Nanobody substitutions against bacterial arsenate reductase

A histidine on a helix of bacterial arsenate reductase marks this binding site, surrounded by leucines, alanines and acidic side chains. All structures and binding outcomes described here are computed predictions, not measurements.

Target sequence: MSLTIYHNPRCSKSRKTLEIIQDNGIEPNIIEYLKDPPDAATTEHLAALLGLTVAGLLRKSEADFTEARDLPSLEDNAALARWLKQHPKVLQRPIVVDTDRDLAVMGRPPENVLELLQG

Starting nanobody sequence: DVQLVESGGGLVQAGGSLRLSCAASGFTIGDYYTYWGRQAPGKGREWVSGIRKGSNTRAYASSVKGRFTISRDNAKNTLYLQMNNLKPEDTALYYCARLERLGYLYIPYWGQGTQVTVSS

Predicted structure:
């Protein structure tokens, strides 16, 4: 099991999700995506693993989103993923991925991560 | 029955090319997110390239971008991976996968894989 969490330590759901993983005896690879945003291709794959378009990963209440003048079409996954790398505050979090099994959850609610901790 | 059968692997010298095929049966390949992954000996699985259902949206891992091209032929129900400028580090078992929803998880279904070996 090779878990990666796209983490924001200032987000309570992100912290709780990480706590659940660690309480189950697993130390995930932690990516603080605000400091180290995933590249566009990674974002597209994460969205697909979650059953979402890239638009489904957007925090649409963020000022960077609501005030954007350069926002690509929400139907253009590639362009939107490139845009999101430049505006990482807009990325919904936390995303947890098991890279051995290509399984992903959004830790909203945080307990969704329990689906990955089986097996 | 859902089945994915990979082919086109083999031994090739560095700088060479291969074209992988993934023949799908039991489902329509264009209705699903489908992708190529690989697993090198003693390593975990690595996503290589994916193509979304219903569109031409394609994505590539940074390690293969510019060298590999994913494509889909809906009439033949087949996914392809054109691999150019191959390097020894591309040596791996290559598999194709389809995601299927099970509850709120999306679960991959993998083929058996086809071996690619790149000699220096």

Numbering is sequential along each chain, without an antibody scheme. Each mutant is made from and compared with the parent, the best design so far.

1. Is predicted binding lost with I107L? Result: Yes, it declines, and the parent stays. Ile107, in the binder's CDR3 loop, rests against target Leu103, whereas the leucine mutant cannot be placed reliably on the target. The two side chains are equal in size but branch at different carbons, so shape probably matters here.

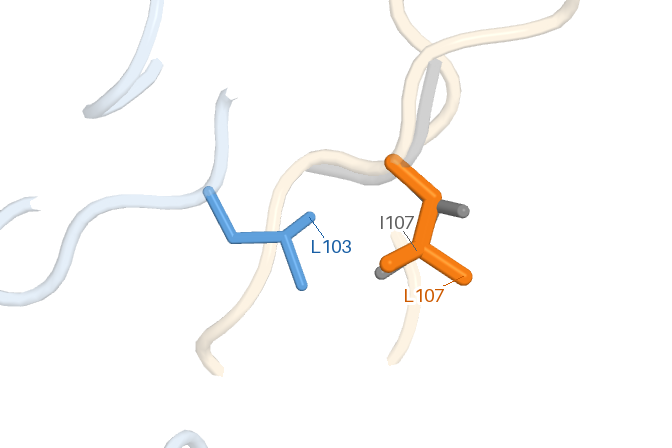
I107L beside target Leu103, with the old side chain in gray, the new one in orange and the target in blue. Each close-up shows one of several predicted models, with close polar atoms joined by dashes; only those that persist from model to model count as bonds in the text.

2. With Y33L/R52Q, would the binder be expected to hold the target more firmly? Result: No, far less firmly. In the parent, CDR1 Tyr33 hydrogen-bonds to target His45 and lies against it and Ala48. CDR2 Arg52 also touches Ala48 and hydrogen-bonds to the backbone of target Glu44 and Leu52. The mutant has no dependable pose, and either substitution could be responsible.

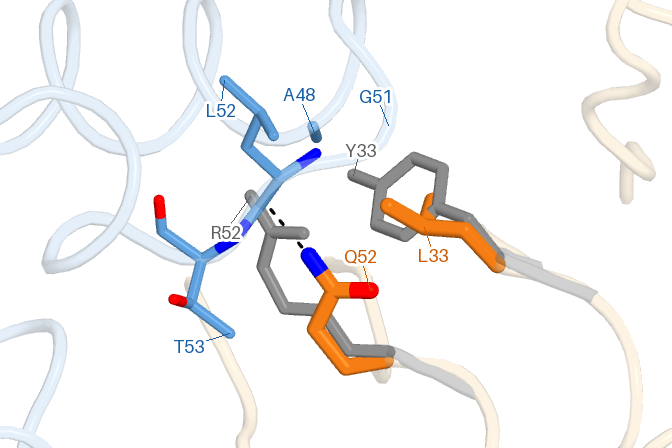
Y33L/R52Q near target Ala48, Gly51, Leu52 and Thr53, with the parent overlaid on the mutant's pose.

3. Judge the R52M mutant: does predicted binding drop? Result: Yes, it drops. Methionine is long and flexible like arginine, but its side chain cannot donate hydrogen bonds to the backbone of target Glu44 and Leu52. That may be why no clear binding arrangement emerges.

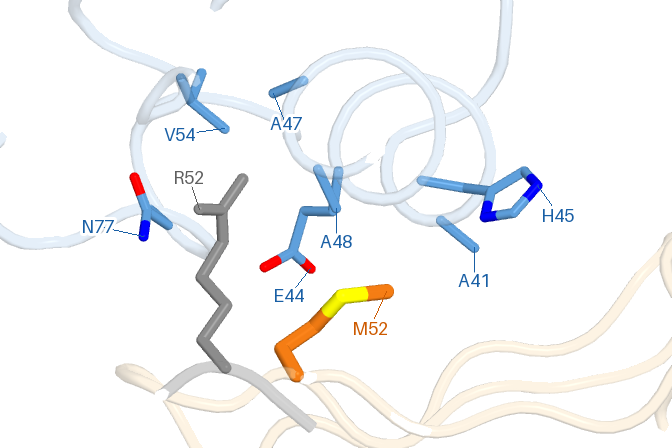
R52M with target residues including Glu44, His45, Ala48 and Asn77.

4. Is modelled binding lost with R52K? Result: Yes, it declines sharply. Lysine keeps the positive charge, yet the binder's placement becomes uncertain. Charge alone seems insufficient, and bonding to the target backbone at Glu44 and Leu52 may require arginine's broad guanidinium group.

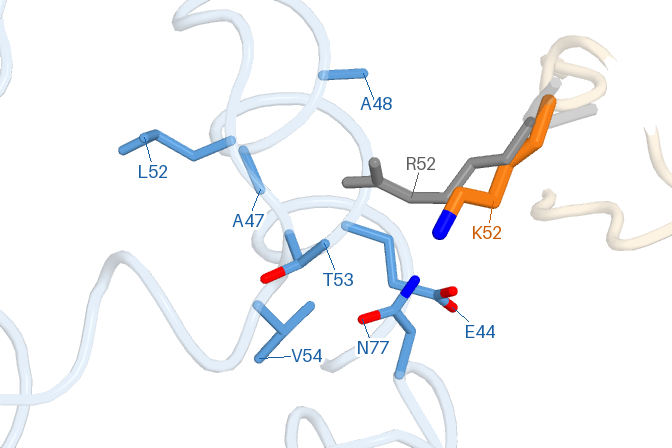
R52K with target residues including Glu44, Ala48, Leu52 and Asn77.

5. Given I107V, would the binder be predicted to hold on more firmly? Result: Yes, more firmly, and this mutant becomes the parent. Binder Val107 meets target Leu103 as isoleucine does. Valine is smaller but keeps the branch next to the backbone that leucine lacks. That compact shape may fit better, though the unchanged contact does not explain the gain.

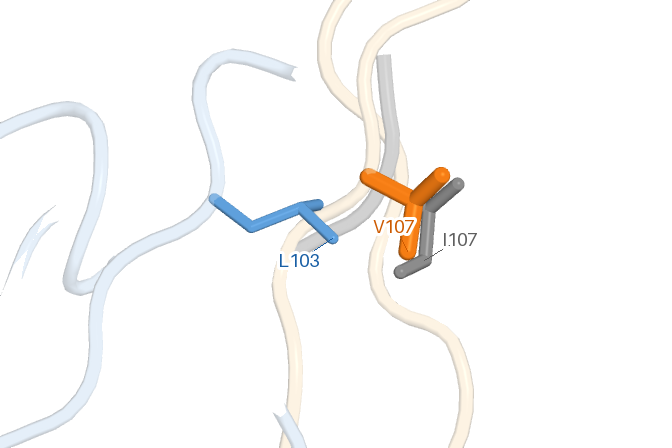
I107V beside target Leu103.

6. Consider Y35N/L105Y: does computed binding drop? Result: Yes, steeply. The parent's CDR1 Tyr35 leans on target His45 and hydrogen-bonds to Asp102, while its CDR3 Leu105 lies against target Glu115. With the first side chain shortened and the second enlarged, no trustworthy pose appears. The two effects cannot be separated.

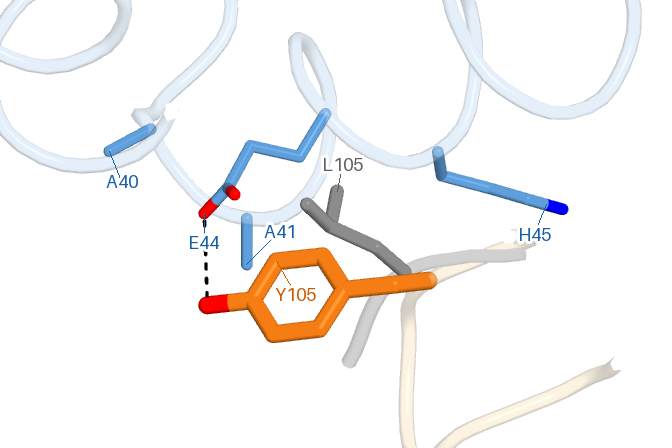
L105Y near target Ala40, Ala41, Glu44 and His45, with the parent overlaid on the mutant's pose.

7. Is predicted binding lost with R58T/L105R? Result: Yes, it declines greatly. Binder position 58, in CDR2, only grazes target Glu44 before and after. Binder Arg105 trades leucine's packing against target Glu115 for a hydrogen bond to that residue's backbone, and binder Leu99 gains contact with target Ala48. The new bond may not repay the lost packing, but R58T could also contribute.

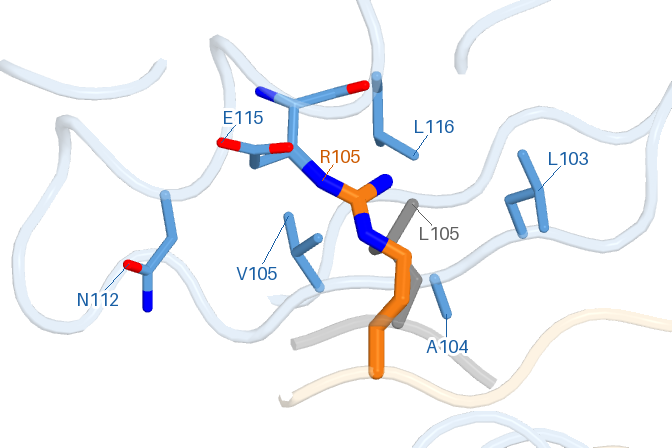
L105R with target residues including Leu103, Asn112, Glu115 and Leu116.

8. Would Y104S give a firmer predicted hold on the target? Result: Yes, a firmer one, and it is carried forward. The parent's CDR3 Tyr104 rests against target Glu115, whereas serine hydrogen-bonds to it. A small polar donor plausibly suits this acidic residue better than a bulky ring does.

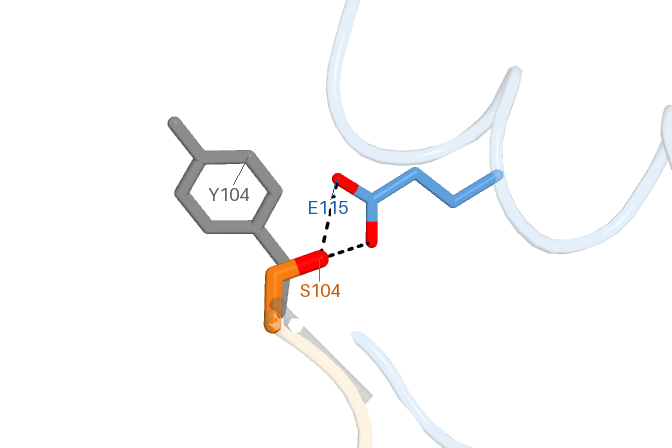
Y104S beside target Glu115.

9. Judge the Y33F mutant: does modelled binding drop? Result: Yes, it drops a long way. Phenylalanine retains the ring that, in the parent, sits against target His45 and Ala48, yet the complex is no longer modelled with confidence. Only the hydroxyl is removed, which suggests that binder Tyr33's hydrogen bond to His45 is important.

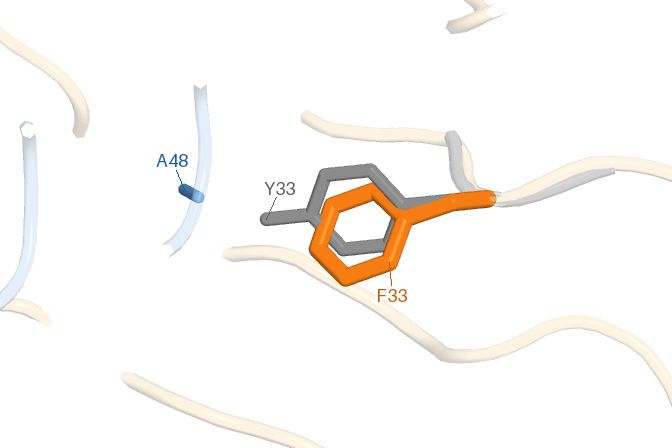
Y33F near target Ala48, with the parent overlaid on the mutant's pose.

10. Is computed binding lost with R52N? Result: Yes, it falls sharply. In this parent, Arg52 bonds to the backbone of target Glu44 and Leu52 and lies along Ala48 and Asn77. Asparagine merely brushes Glu44 and Asn77, apparently too short to do the same job. Binder Ala59 and Leu99 gain contacts with target Ala41 and Ala48, respectively, without making up the loss.

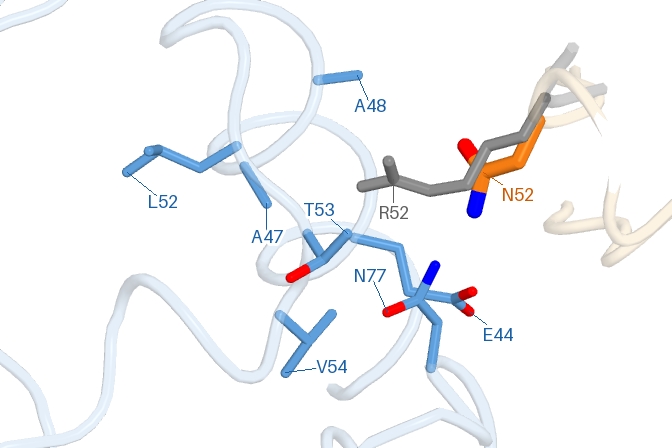
R52N with target residues including Glu44, Ala48, Leu52 and Asn77.

11. With R52F, would the binder be expected to grip more firmly? Result: No, much less firmly. The ring settles against target Glu44 but cannot make arginine's hydrogen bonds. Binder Ala59 and Leu99 again pick up target Ala41 and Ala48. Nonpolar contact seems a poor replacement for bonds to the target backbone.

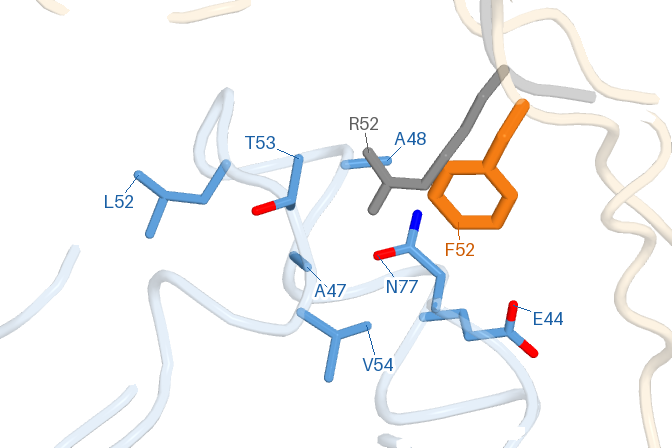
R52F with target residues including Glu44, Ala48, Leu52 and Asn77.

12. Take Y106F/V107F: does predicted binding drop? Result: Yes, heavily. In the parent's CDR3, Tyr106 covers target Leu50 and Gly51, and Val107 meets target Leu103. The mutant has no reliable placement. A ring at position 107 may crowd a spot that suits valine, although the hydroxyl lost at position 106 could matter too.

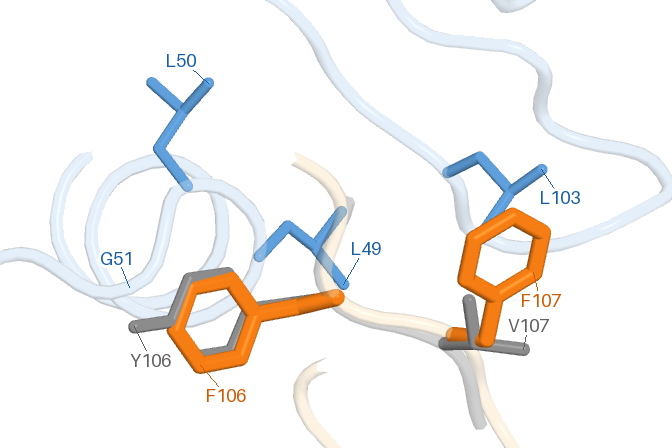
Y106F/V107F with target Leu49, Leu50, Gly51 and Leu103.

13. Is modelled binding lost with T57S/S104N? Result: No, it is gained, and both substitutions pass into the parent. Binder position 57, in CDR2, only skims target Glu44 and Asn77 as either threonine or serine. Binder Asn104 hydrogen-bonds to target Glu115, as serine does. These similar contacts do not explain the gain, and neither substitution can be credited alone.

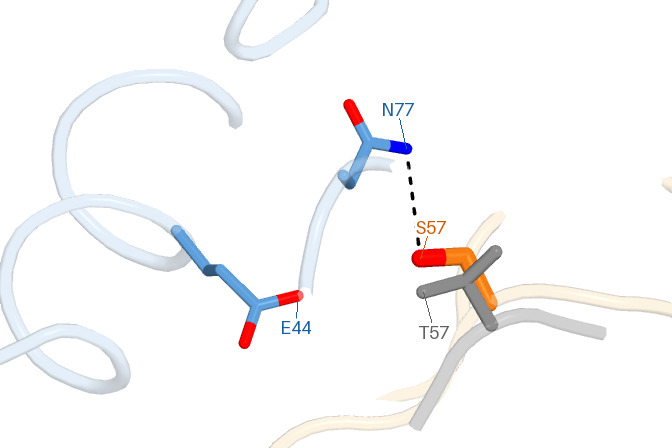
T57S beside target Glu44 and Asn77.

14. Would R52S/R58K make the predicted hold firmer? Result: No, far weaker. Binder Ser52 makes no consistent target contact, giving up arginine's bonds and packing, while Lys58 stays at the fringe of target Glu44. Elsewhere, binder Arg45 gains a hydrogen bond to the backbone of target Asp100, binder Ser57 gains one to Glu44, and binder Ala59 shifts from Glu44 to target Ala41. Given the single substitutions at position 52, losing that arginine is the likely main cost.

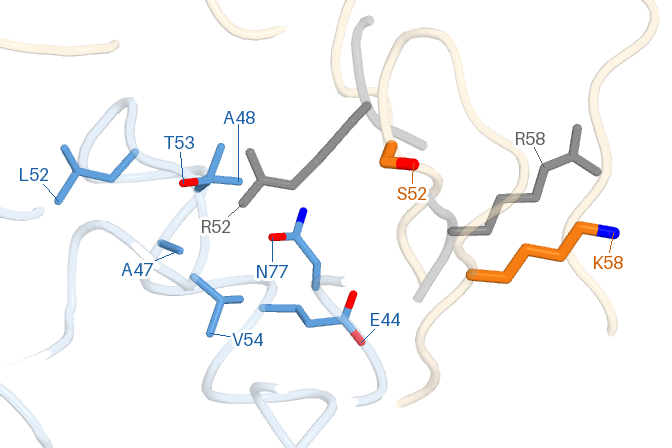
R52S/R58K with target residues including Glu44, Ala48, Leu52 and Asn77.

15. Judge the Y35F/L99I mutant: does computed binding drop? Result: Yes, severely. The parent's Tyr35 touches target His45 and Asp102 and hydrogen-bonds to the latter, while its CDR3 Leu99 sits against target Leu49. The mutant's pose is uncertain. The missing hydroxyl, the altered branching at position 99, or both may be responsible.

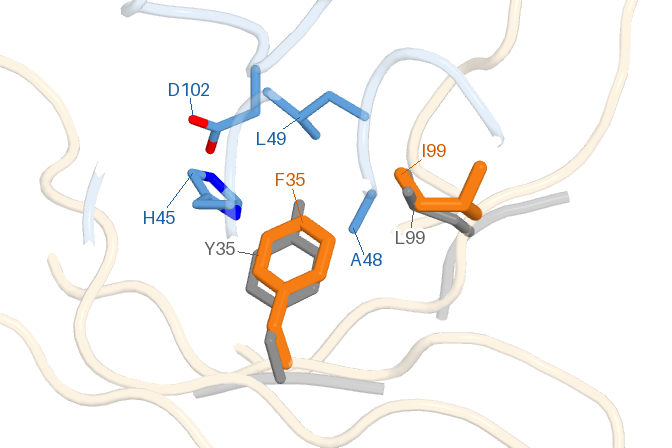
Y35F/L99I with target His45, Ala48, Leu49 and Asp102.

16. Is predicted binding lost with Y35Q/V107Q? Result: Yes, it declines. Binder Gln35 keeps a hydrogen bond to target Asp102 but loses the ring's packing, and binder Gln107 still touches target Leu103. Binder Tyr33 and Trp47 lose their hydrogen bonds to target His45, and Tyr33 its packing there, while binder Ser62 gains a bond to target Asp39. The Tyr35 ring may help organize its neighbors around the histidine, though a polar glutamine against Leu103 could also be costly.

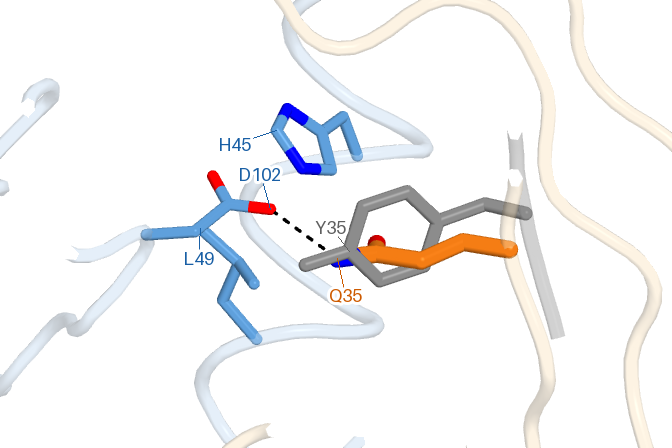
Y35Q with target His45, Leu49 and Asp102.

17. With L105T/P108A, would the binder be expected to hold on more firmly? Result: No, far less firmly. In the parent's CDR3, Leu105 lies against target Glu115 and Pro108 against target Asp102. The mutant yields no convincing pose. Threonine offers less nonpolar surface and alanine may loosen the loop, but their separate effects are unknown.

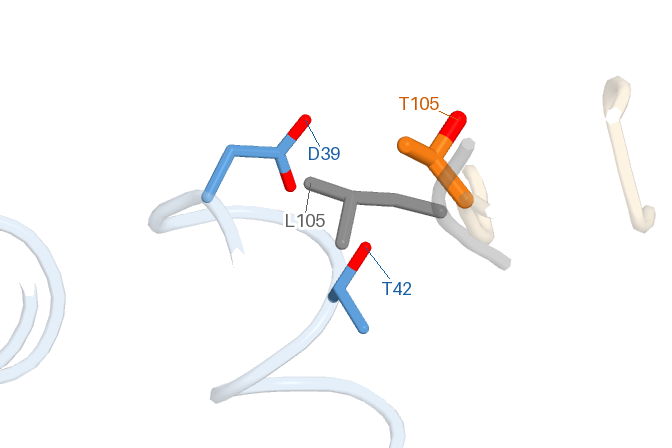
L105T near target Asp39 and Thr42, with the parent overlaid on the mutant's pose.

The best design overall is mutant 13, which differs from the start by T57S/Y104N/I107V. Its predicted binding is far better than the start's, and its interface is modelled with confidence.

Final sequence: DVQLVESGGGLVQAGGSLRLSCAASGFTIGDYYTYWGRQAPGKGREWVSGIRKGSNSRAYASSVKGRFTISRDNAKNTLYLQMNNLKPEDTALYYCARLERLGNLYVPYWGQGTQVTVSS

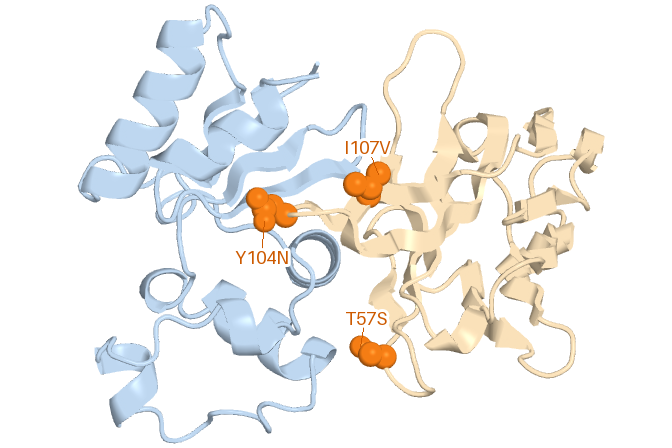
The whole final complex, with the target in pale blue, the binder in pale orange and the T57S/Y104N/I107V side chains as orange spheres.

What does this target want from a binder? The predictions favor aromatic hydrogen-bonding residues around target His45: binder Tyr33, Tyr35 and framework Trp47, with Tyr35 bonding to target Asp102. They also favor arginine at binder position 52, reaching the backbone of target Glu44 and Leu52. In CDR3, they prefer a compact valine at 107 against target Leu103 and a small polar side chain at 104 bonding to target Glu115. Binder Leu99, Leu105, Tyr106 and Pro108 supply further packing, although each is changed only in paired substitutions.

The predictions argue against replacing binder Arg52, even with lysine, removing the hydroxyl of Tyr33, or putting leucine at 107. Pairs that alter Tyr35 or Leu105, or place phenylalanine or glutamine at 107, are also predicted to weaken binding.